The target is a glutaredoxin-like protein from Methanothrix, with this sequence: MVYRVYSTKSCPKCEQLKAALVKAGIAFENIDMGTPEALTELRINGVFTLSAPVLQEEDNFYTLEDLFSGDNLRDLAGILKG

The site is one face of a helix, together with a neighbouring loop and strand. The binder is a 123-residue nanobody, which starts as: EVQLVESGGGLVQPGGSLRLSCAASGFTSPIYLAGWFRQAPGQEREFVALIFWAGGFTDYSDSARGRFTISRDNAKNTVYLQMNSLKPEDTGVYFCAADPESYHDGPGDAGYWGQGTQVTVSS

Modelled complex:
């Protein structure tokens, strides 16, 4: 399974997401969302948000709104396959 | 070369305390994320605690929350796990893990791990 987290500096929600991945034993690559390369990759995959974090699981992308309800991280059990 | 050296393990009675230390050396980039994991015989390695280095955000497994405290000392490049109210189920080998600023892997993936220190909680 390929997991990538598109994140920015000083991003508490990015830290919450990464903590959840660590707790689940999921390896992931951290991608700086502010780079042209990262933004191009997101756009190619139909992801037009500018808000971090974005979680990629293989070819599936989950935006901030998919991952959080307000300030609370949603249950990711259906996404995280380890 | 990167090295993580754990210390502080030992034999303790139920209800006792131990403080584990993990001294990190050889990193060419700042530590970004560090954590403690444990493994009992016949079990998979399980998460215990983590800390993000810059802001100091911490998180814990359900079994550790309220009893264990992870911390770090930037000057010494060292991660600590203060373990209070120890129970026999806390018995296992405790591993320190640390990632440099660019990447974090889960248990068993690329990343830096210590050799482990034995914690035994028994009467």
């Amino acid at each position: 399974m390929v997991y990538r987290v598109y994140s920015t500096k000083s991003c508490p929600k990015c830290e919450q997401l990464k903590a959840a991945l660590v707790k689940a034993g999921i390896a992931f690559e951290n991608i700086d969302m502010g780079t042209p390369e990262a933004l191009t990759e997101l756009r190619i995959n139909g992801v037009f948000t500018l808000s971090a974090p974005v979680l990629q699981e293989e070819d599936n992308f989950y935006t901030l709104e998919d991952l959080f309800s307000g300030d609370n991280l949603r249950d990711l059990a259906g996404i995280l396959k380890g | 070369e990167v090295q993580l050296v754990e210390s502080g393990g030992g034999l303790v009675q139920p209800g006792g305390s131990l403080r584990l230390s993990c001294a990190a050396s050889g990193f060419t980039s700042p530590i970004y994320l560090a954590g403690w994991f444990r493994q009992a015989p016949g079990q998979e390695r399980e998460f215990v605690a983590l800390i993000f280095w810059a802001g100091g955000f911490t998180d814990y497994s359900d079994s550790a929350r309220g009893r264990f405290t992870i911390s770090r000392d930037n000057a010494k490049n060292t991660v600590y796990l203060q373990m209070n109210s120890l129970k026999p189920e806390d018995t296992g080998v405790y591993f320190c893990a640390a990632d440099p600023e660019s990447y974090h892997d889960g248990p068993g993936d690329a990343g830096y791990w210590g050799q482990g220190t034995q914690v035994t909680v028994s009467s």

Numbering runs sequentially along each chain and follows no antibody scheme. The target's helix presents Glu15, Lys18 and Lys23 around a small nonpolar patch of Ala19 and Val22, with Ala27 and Phe28 in the loop and Asn30 on the strand. In the starting binder, Phe47, Leu50, Phe52 and Phe57 lie against this helix, Tyr32 hydrogen-bonds to the target's Lys18, and Asp59 forms a salt bridge with its Lys23.

Every structure and binding verdict here is computed, not measured. Each design is built from the best one so far, the incumbent, and compared with it.

Were the binder to carry P107I, how would it fare against the starting design? Likely better, and it becomes the incumbent. Neither proline nor isoleucine at this CDR3 position keeps a steady contact with the target, but the adjacent Gly106 gains a backbone-to-backbone hydrogen bond with the target's Phe28. Removing the proline ring may free the binder's loop to line up with the target's backbone.

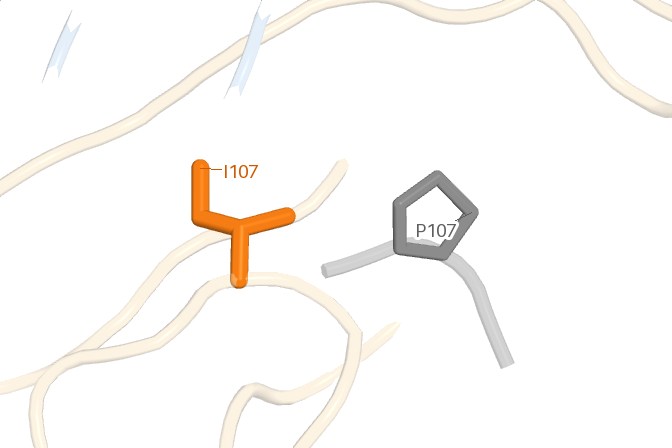
P107I is shown with the old binder laid onto the new pose and no target residue near enough to draw; close-ups colour the old side chain gray, the new one orange and target residues blue. Dashes in these pictures mark polar contacts in a single prediction; a bond that most other predictions lack is treated as absent in the text.

Does L50W leave binding unchanged? No, predicted binding falls steeply. Leu50, in CDR2, rests on the target's Ala19 and Val22, whereas the tryptophan variant cannot be placed reliably. An indole is probably too bulky for the space above this patch.

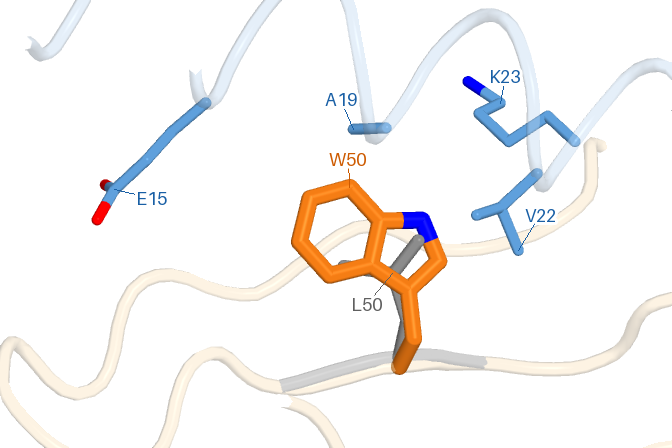
L50W is laid onto the earlier design's pose, beside the target's Glu15, Ala19, Val22 and Lys23.

Following F52Y and D59S, how does the binder compare with the incumbent? It is predicted to bind far worse. Before these CDR2 mutations, Phe52 lies against the target's Glu15 and Lys18, and Asp59 pairs with its Lys23; afterwards, no dependable complex emerges. Burying a hydroxyl and giving up a salt bridge could both be costly, and this design alone cannot separate them.

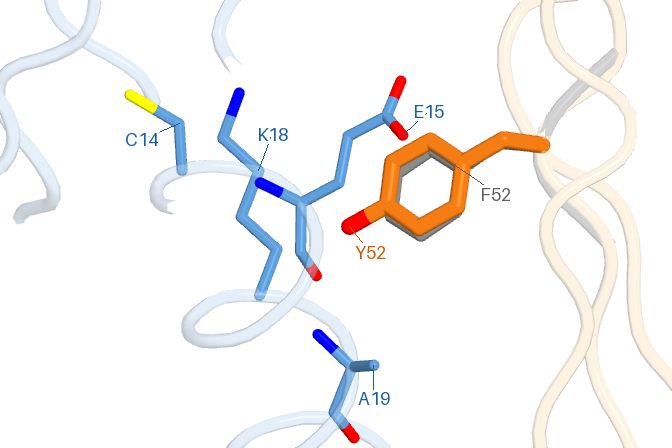
F52Y is laid onto the earlier design's pose, with the target's Cys14, Glu15, Lys18 and Ala19.

Would passing over L50V mean missing a better binder? No, it is expected to bind about the same, so the incumbent stays. The shorter valine keeps the target's Val22 but no longer reaches Ala19, which the binder's Phe52 now contacts. The binder's Asp59 also loses its packing and salt bridge with the target's Lys23. The interface seems able to adjust to a smaller nonpolar residue here.

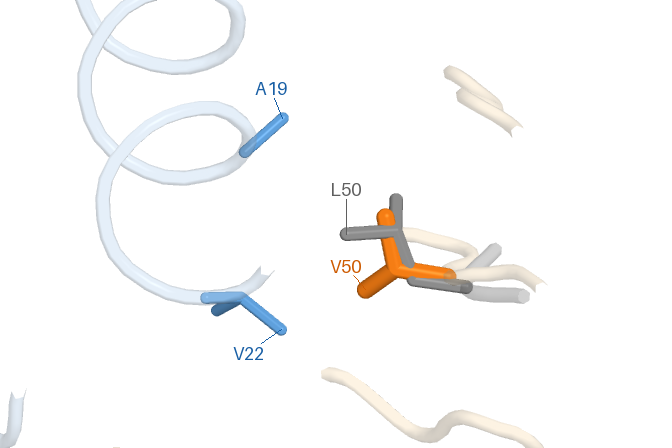
L50V is shown with the target's Ala19 and Val22.

Does the design with G55S and F57R bind more tightly than the incumbent? Yes, by prediction, and both CDR2 mutations are carried forward. Gly55 has no steady contact, while Ser55 hydrogen-bonds to the target's Glu15. Phe57 only grazes Glu15 and Ala19 in the incumbent, while Arg57 lies along Glu15 and Gln16. The binder's Tyr103 also gains contact with the target's Lys9. A hydroxyl and a positive charge plausibly suit the glutamate, though neither mutation can claim the gain alone.

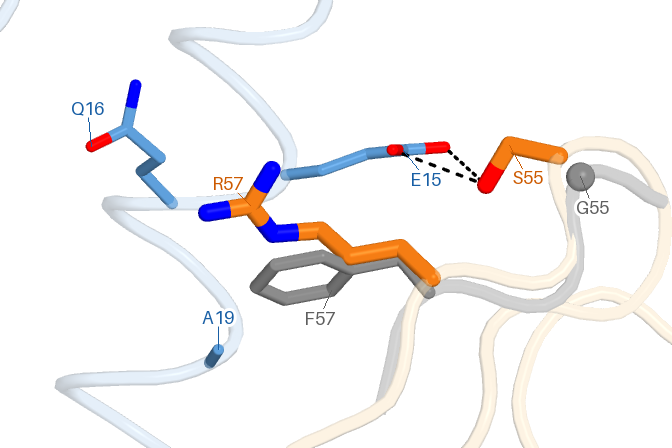
G55S and F57R are shown with the target's Glu15, Gln16 and Ala19.

Does Y32D raise, lower or preserve binding? It preserves predicted binding and is not adopted. In CDR1, Tyr32 lies against the target's Lys18 and hydrogen-bonds to it; aspartate instead makes a salt bridge with Lys18 and a hydrogen bond to Asn30. The binder's Leu33 gains contact with that lysine, while its Tyr103 leaves the target's Lys9 and Asp32. The gains and losses appear to cancel.

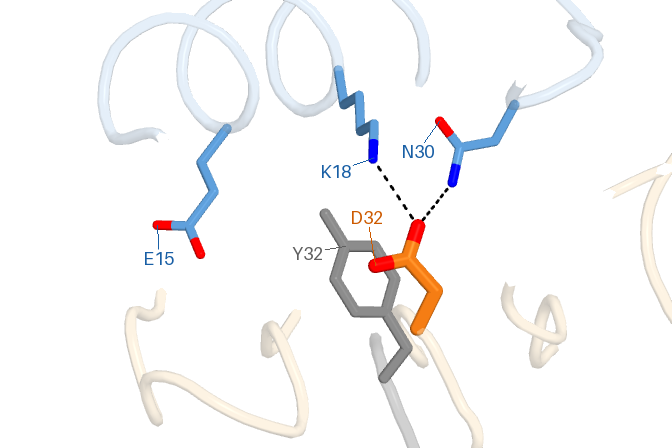
Y32D is shown with the target's Glu15, Lys18 and Asn30.

If the binder carried G106R, how would it fare? Likely on par with the incumbent, which stands. Gly106 in CDR3 only brushes the target's Phe28, and arginine merely extends that light touch to Ala27 and Glu29. The binder's Tyr103 loses the target's Lys9. The long side chain seems to find no firm partner.

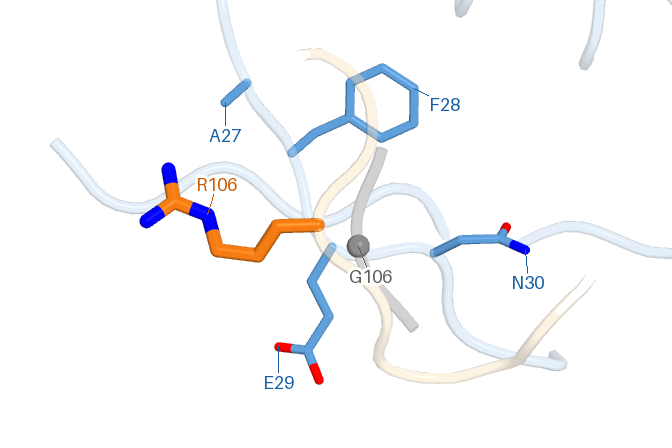
G106R is shown with the target's Ala27, Phe28, Glu29 and Asn30.

Do S55K and D109N together leave binding unchanged? No, computed binding drops sharply. Lysine at 55 gives up serine's hydrogen bond to the target's Glu15 and finds no steady contact, despite its complementary charge. In CDR3, Asn109 settles against the target's Ala27, which aspartate only skims, and the binder's Phe37 gains contact with the target's Val22. The lost hydrogen bond is a plausible cause, but the two mutations are not tested apart.

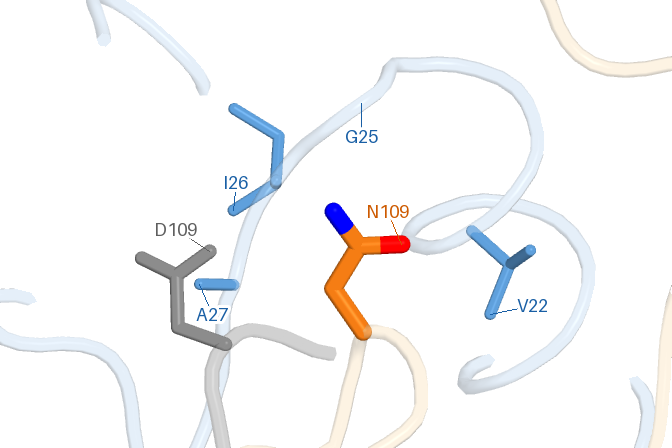
D109N is shown with the old binder laid onto the new pose, near the target's Val22, Gly25, Ile26 and Ala27.

After F52W, how does binding compare with the incumbent's? It is predicted to be far weaker. Phe52 spans the target's Glu15, Lys18 and Ala19, and with tryptophan there is no trustworthy arrangement of the pair. A phenyl ring can lie on the hydrocarbon stems of charged side chains, and the larger ring probably overfills that space.

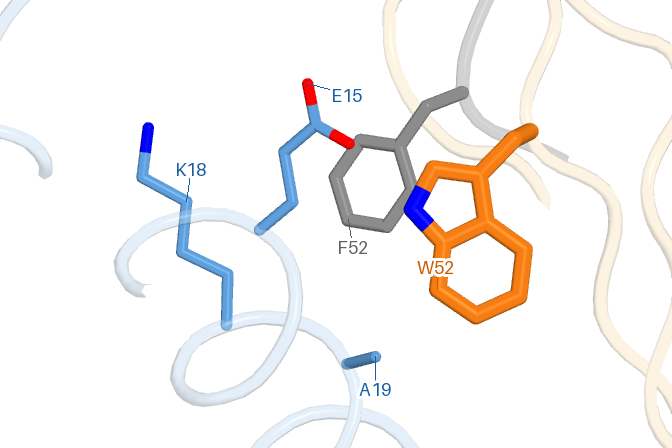
F52W is shown with the target's Glu15, Lys18 and Ala19.

Would skipping F52Y on its own mean missing a better binder? No, predicted binding declines heavily. Phenylalanine's contacts with the target's Glu15, Lys18 and Ala19 again give way to an uncertain placement. Tyrosine adds only a hydroxyl, which suggests a snug site with no room or partner for one. This mutation would be enough to explain the earlier loss alongside D59S, so the effect of D59S remains unknown.

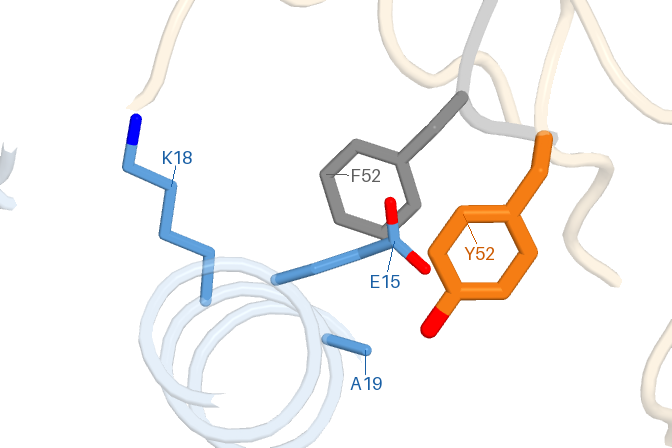
F52Y is shown with the target's Glu15, Lys18 and Ala19.

Does the Y32K design bind more tightly than the incumbent? No, its modelled binding is far weaker. Tyr32 engages the target's Lys18, whereas the lysine variant finds no convincing fit. Since aspartate is tolerated here, losing the ring is unlikely to be the whole cause, and repulsion between the two lysines is the natural inference.

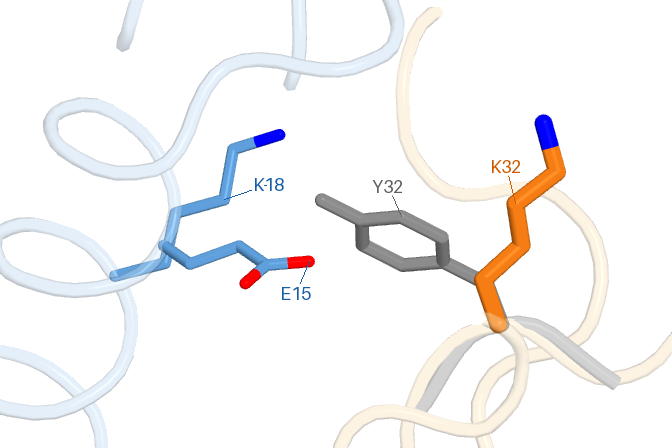
Y32K is laid onto the earlier design's pose, beside the target's Glu15 and Lys18.

Does R57N raise, lower or preserve binding? The prediction is that it preserves it, and Arg57 stays. Arginine's contacts along the target's Glu15 and Gln16 are exchanged for a hydrogen bond from asparagine to Glu15. A neutral donor can apparently serve about as well as a positive charge.

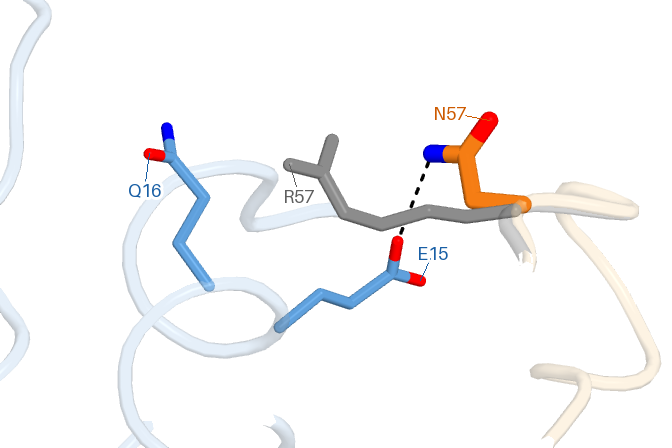
R57N is shown with the target's Glu15 and Gln16.

Were the binder to carry D109G, how would it fare against the incumbent? Likely better, and it takes the incumbent's place. Asp109 only grazes the target's Ala27, glycine has no steady contact, and the binder's Tyr103 loses the target's Lys9. These contacts do not explain the gain. Glycine may let CDR3 adopt a more comfortable shape, or it may help by removing a charge that has no partner on the target.

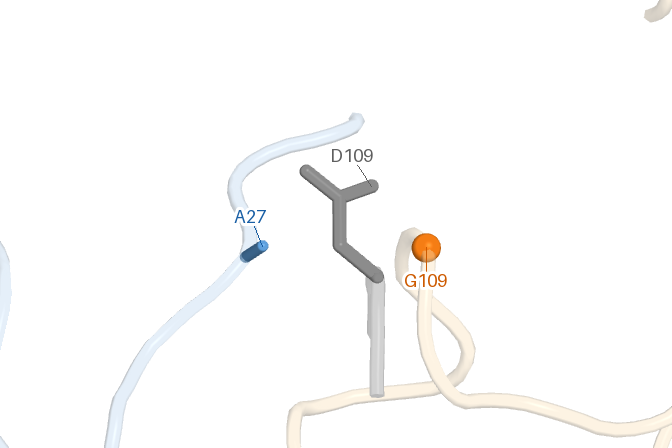
D109G is shown with the target's Ala27.

Does L50V leave binding unchanged in this new incumbent? Yes, predicted binding is about the same, and leucine is kept. Valine again holds the target's Val22 and lets go of Ala19, while the binder's Asp59 no longer nestles against the target's Lys23. Two backgrounds now suggest that position 50 can shrink a little at no clear cost.

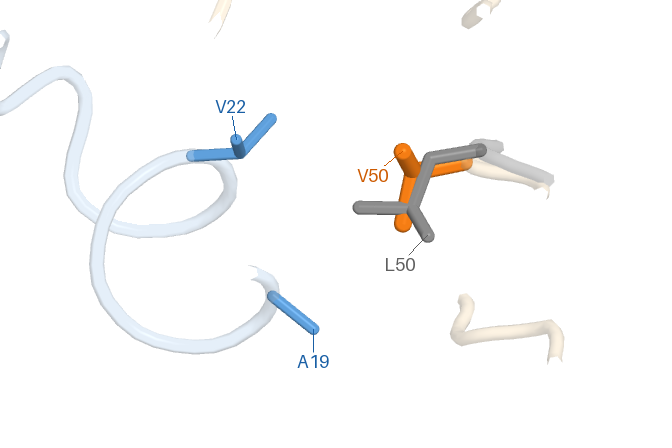
L50V is shown beside the target's Ala19 and Val22.

Following S55D and R57G, how does the binder compare with the incumbent? It is expected to bind far worse. In the incumbent, Ser55 hydrogen-bonds to the target's Glu15 and Arg57 now forms a salt bridge with it; the variant has no reliable placement. Together the mutations remove both partners and put a negative charge near the glutamate, which probably repels it, though their separate shares are unknown.

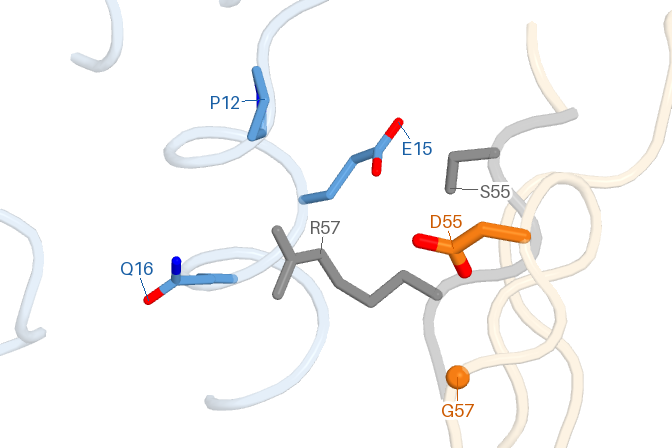
S55D and R57G are shown with the target's Pro12, Glu15 and Gln16.

Would leaving out the design with R57Y and D105G mean missing a better binder? No, predicted binding declines. Tyr57 leans on the target's Glu15 without arginine's salt bridge. In CDR3, Asp105 makes a backbone-to-backbone hydrogen bond with the target's Phe28, which Gly105 only brushes. The binder's Phe52 also loses the target's Ala19. Either mutation, or both, could be responsible.

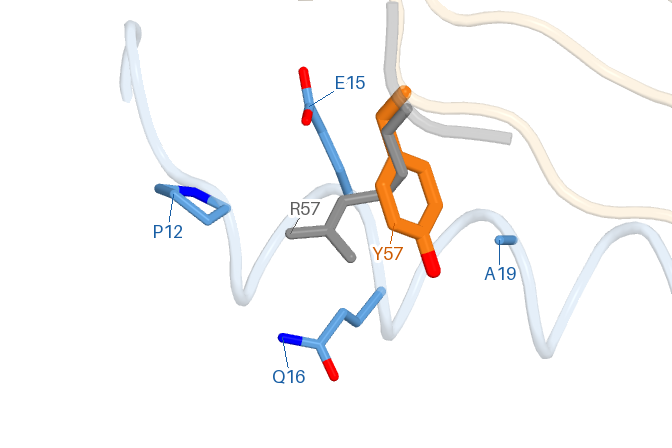
R57Y is shown with the target's Pro12, Glu15, Gln16 and Ala19.

Does the D105S design bind more tightly than the incumbent? No, computed binding is essentially unchanged, and Asp105 stays. Serine keeps the same hydrogen bond to the target's Phe28. That bond joins the two backbones, which probably explains why the acidic side chain is dispensable.

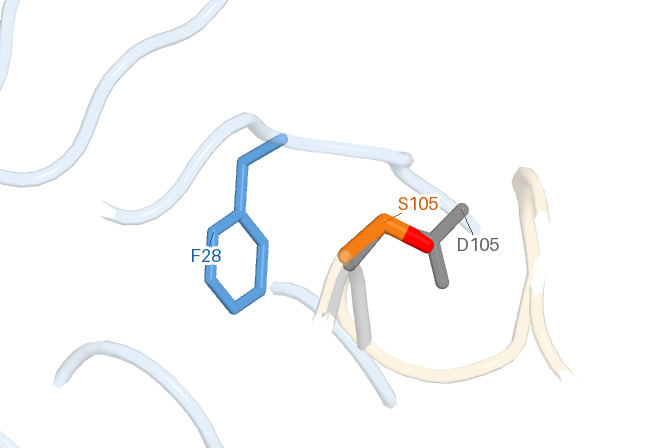
D105S is shown with the target's Phe28.

The best design overall carries G55S, F57R, P107I and D109G, and is predicted to bind far better than the start, with a confidently modelled interface. Its sequence is: EVQLVESGGGLVQPGGSLRLSCAASGFTSPIYLAGWFRQAPGQEREFVALIFWASGRTDYSDSARGRFTISRDNAKNTVYLQMNSLKPEDTGVYFCAADPESYHDGIGGAGYWGQGTQVTVSS

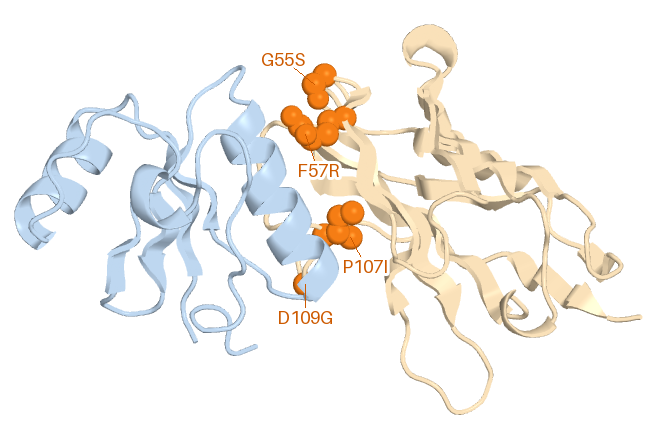
The whole final complex is shown with the target pale blue, the binder pale orange and the side chains that differ from the start as orange spheres.

Against this target, the predictions favor a closely fitted nonpolar centre. The binder's Phe47 covers the target's Val22 and Lys23, Leu50 covers Ala19 and Val22, and Phe52 lies across Glu15, Lys18 and Ala19. Position 50 accepts leucine or valine but not tryptophan, and position 52 strongly prefers phenylalanine to either tyrosine or tryptophan.

Around that centre, they favor polar partners for the target's charges. Its Glu15 is well served by serine at binder position 55 with arginine or asparagine at 57, and its Lys18 by tyrosine or aspartate at 32. Its Lys23 meets the binder's Asp59 and the backbone of Tyr60, although the binder's Arg65 puts a like charge nearby and one design loses the salt bridge without clear cost.

In CDR3, they favor a backbone hydrogen bond to the target's Phe28, which aspartate or serine at 105 can supply, next to the binder's His104, which hydrogen-bonds to the target's Lys18 and Asn30 and rests on Phe28 and Asn30. Isoleucine at 107 and glycine at 109 help without steady contacts, perhaps by shaping the loop. The changes to avoid are extra bulk at 50 or 52, lysine at 32, and combinations that strip the target's Glu15 of its polar partners.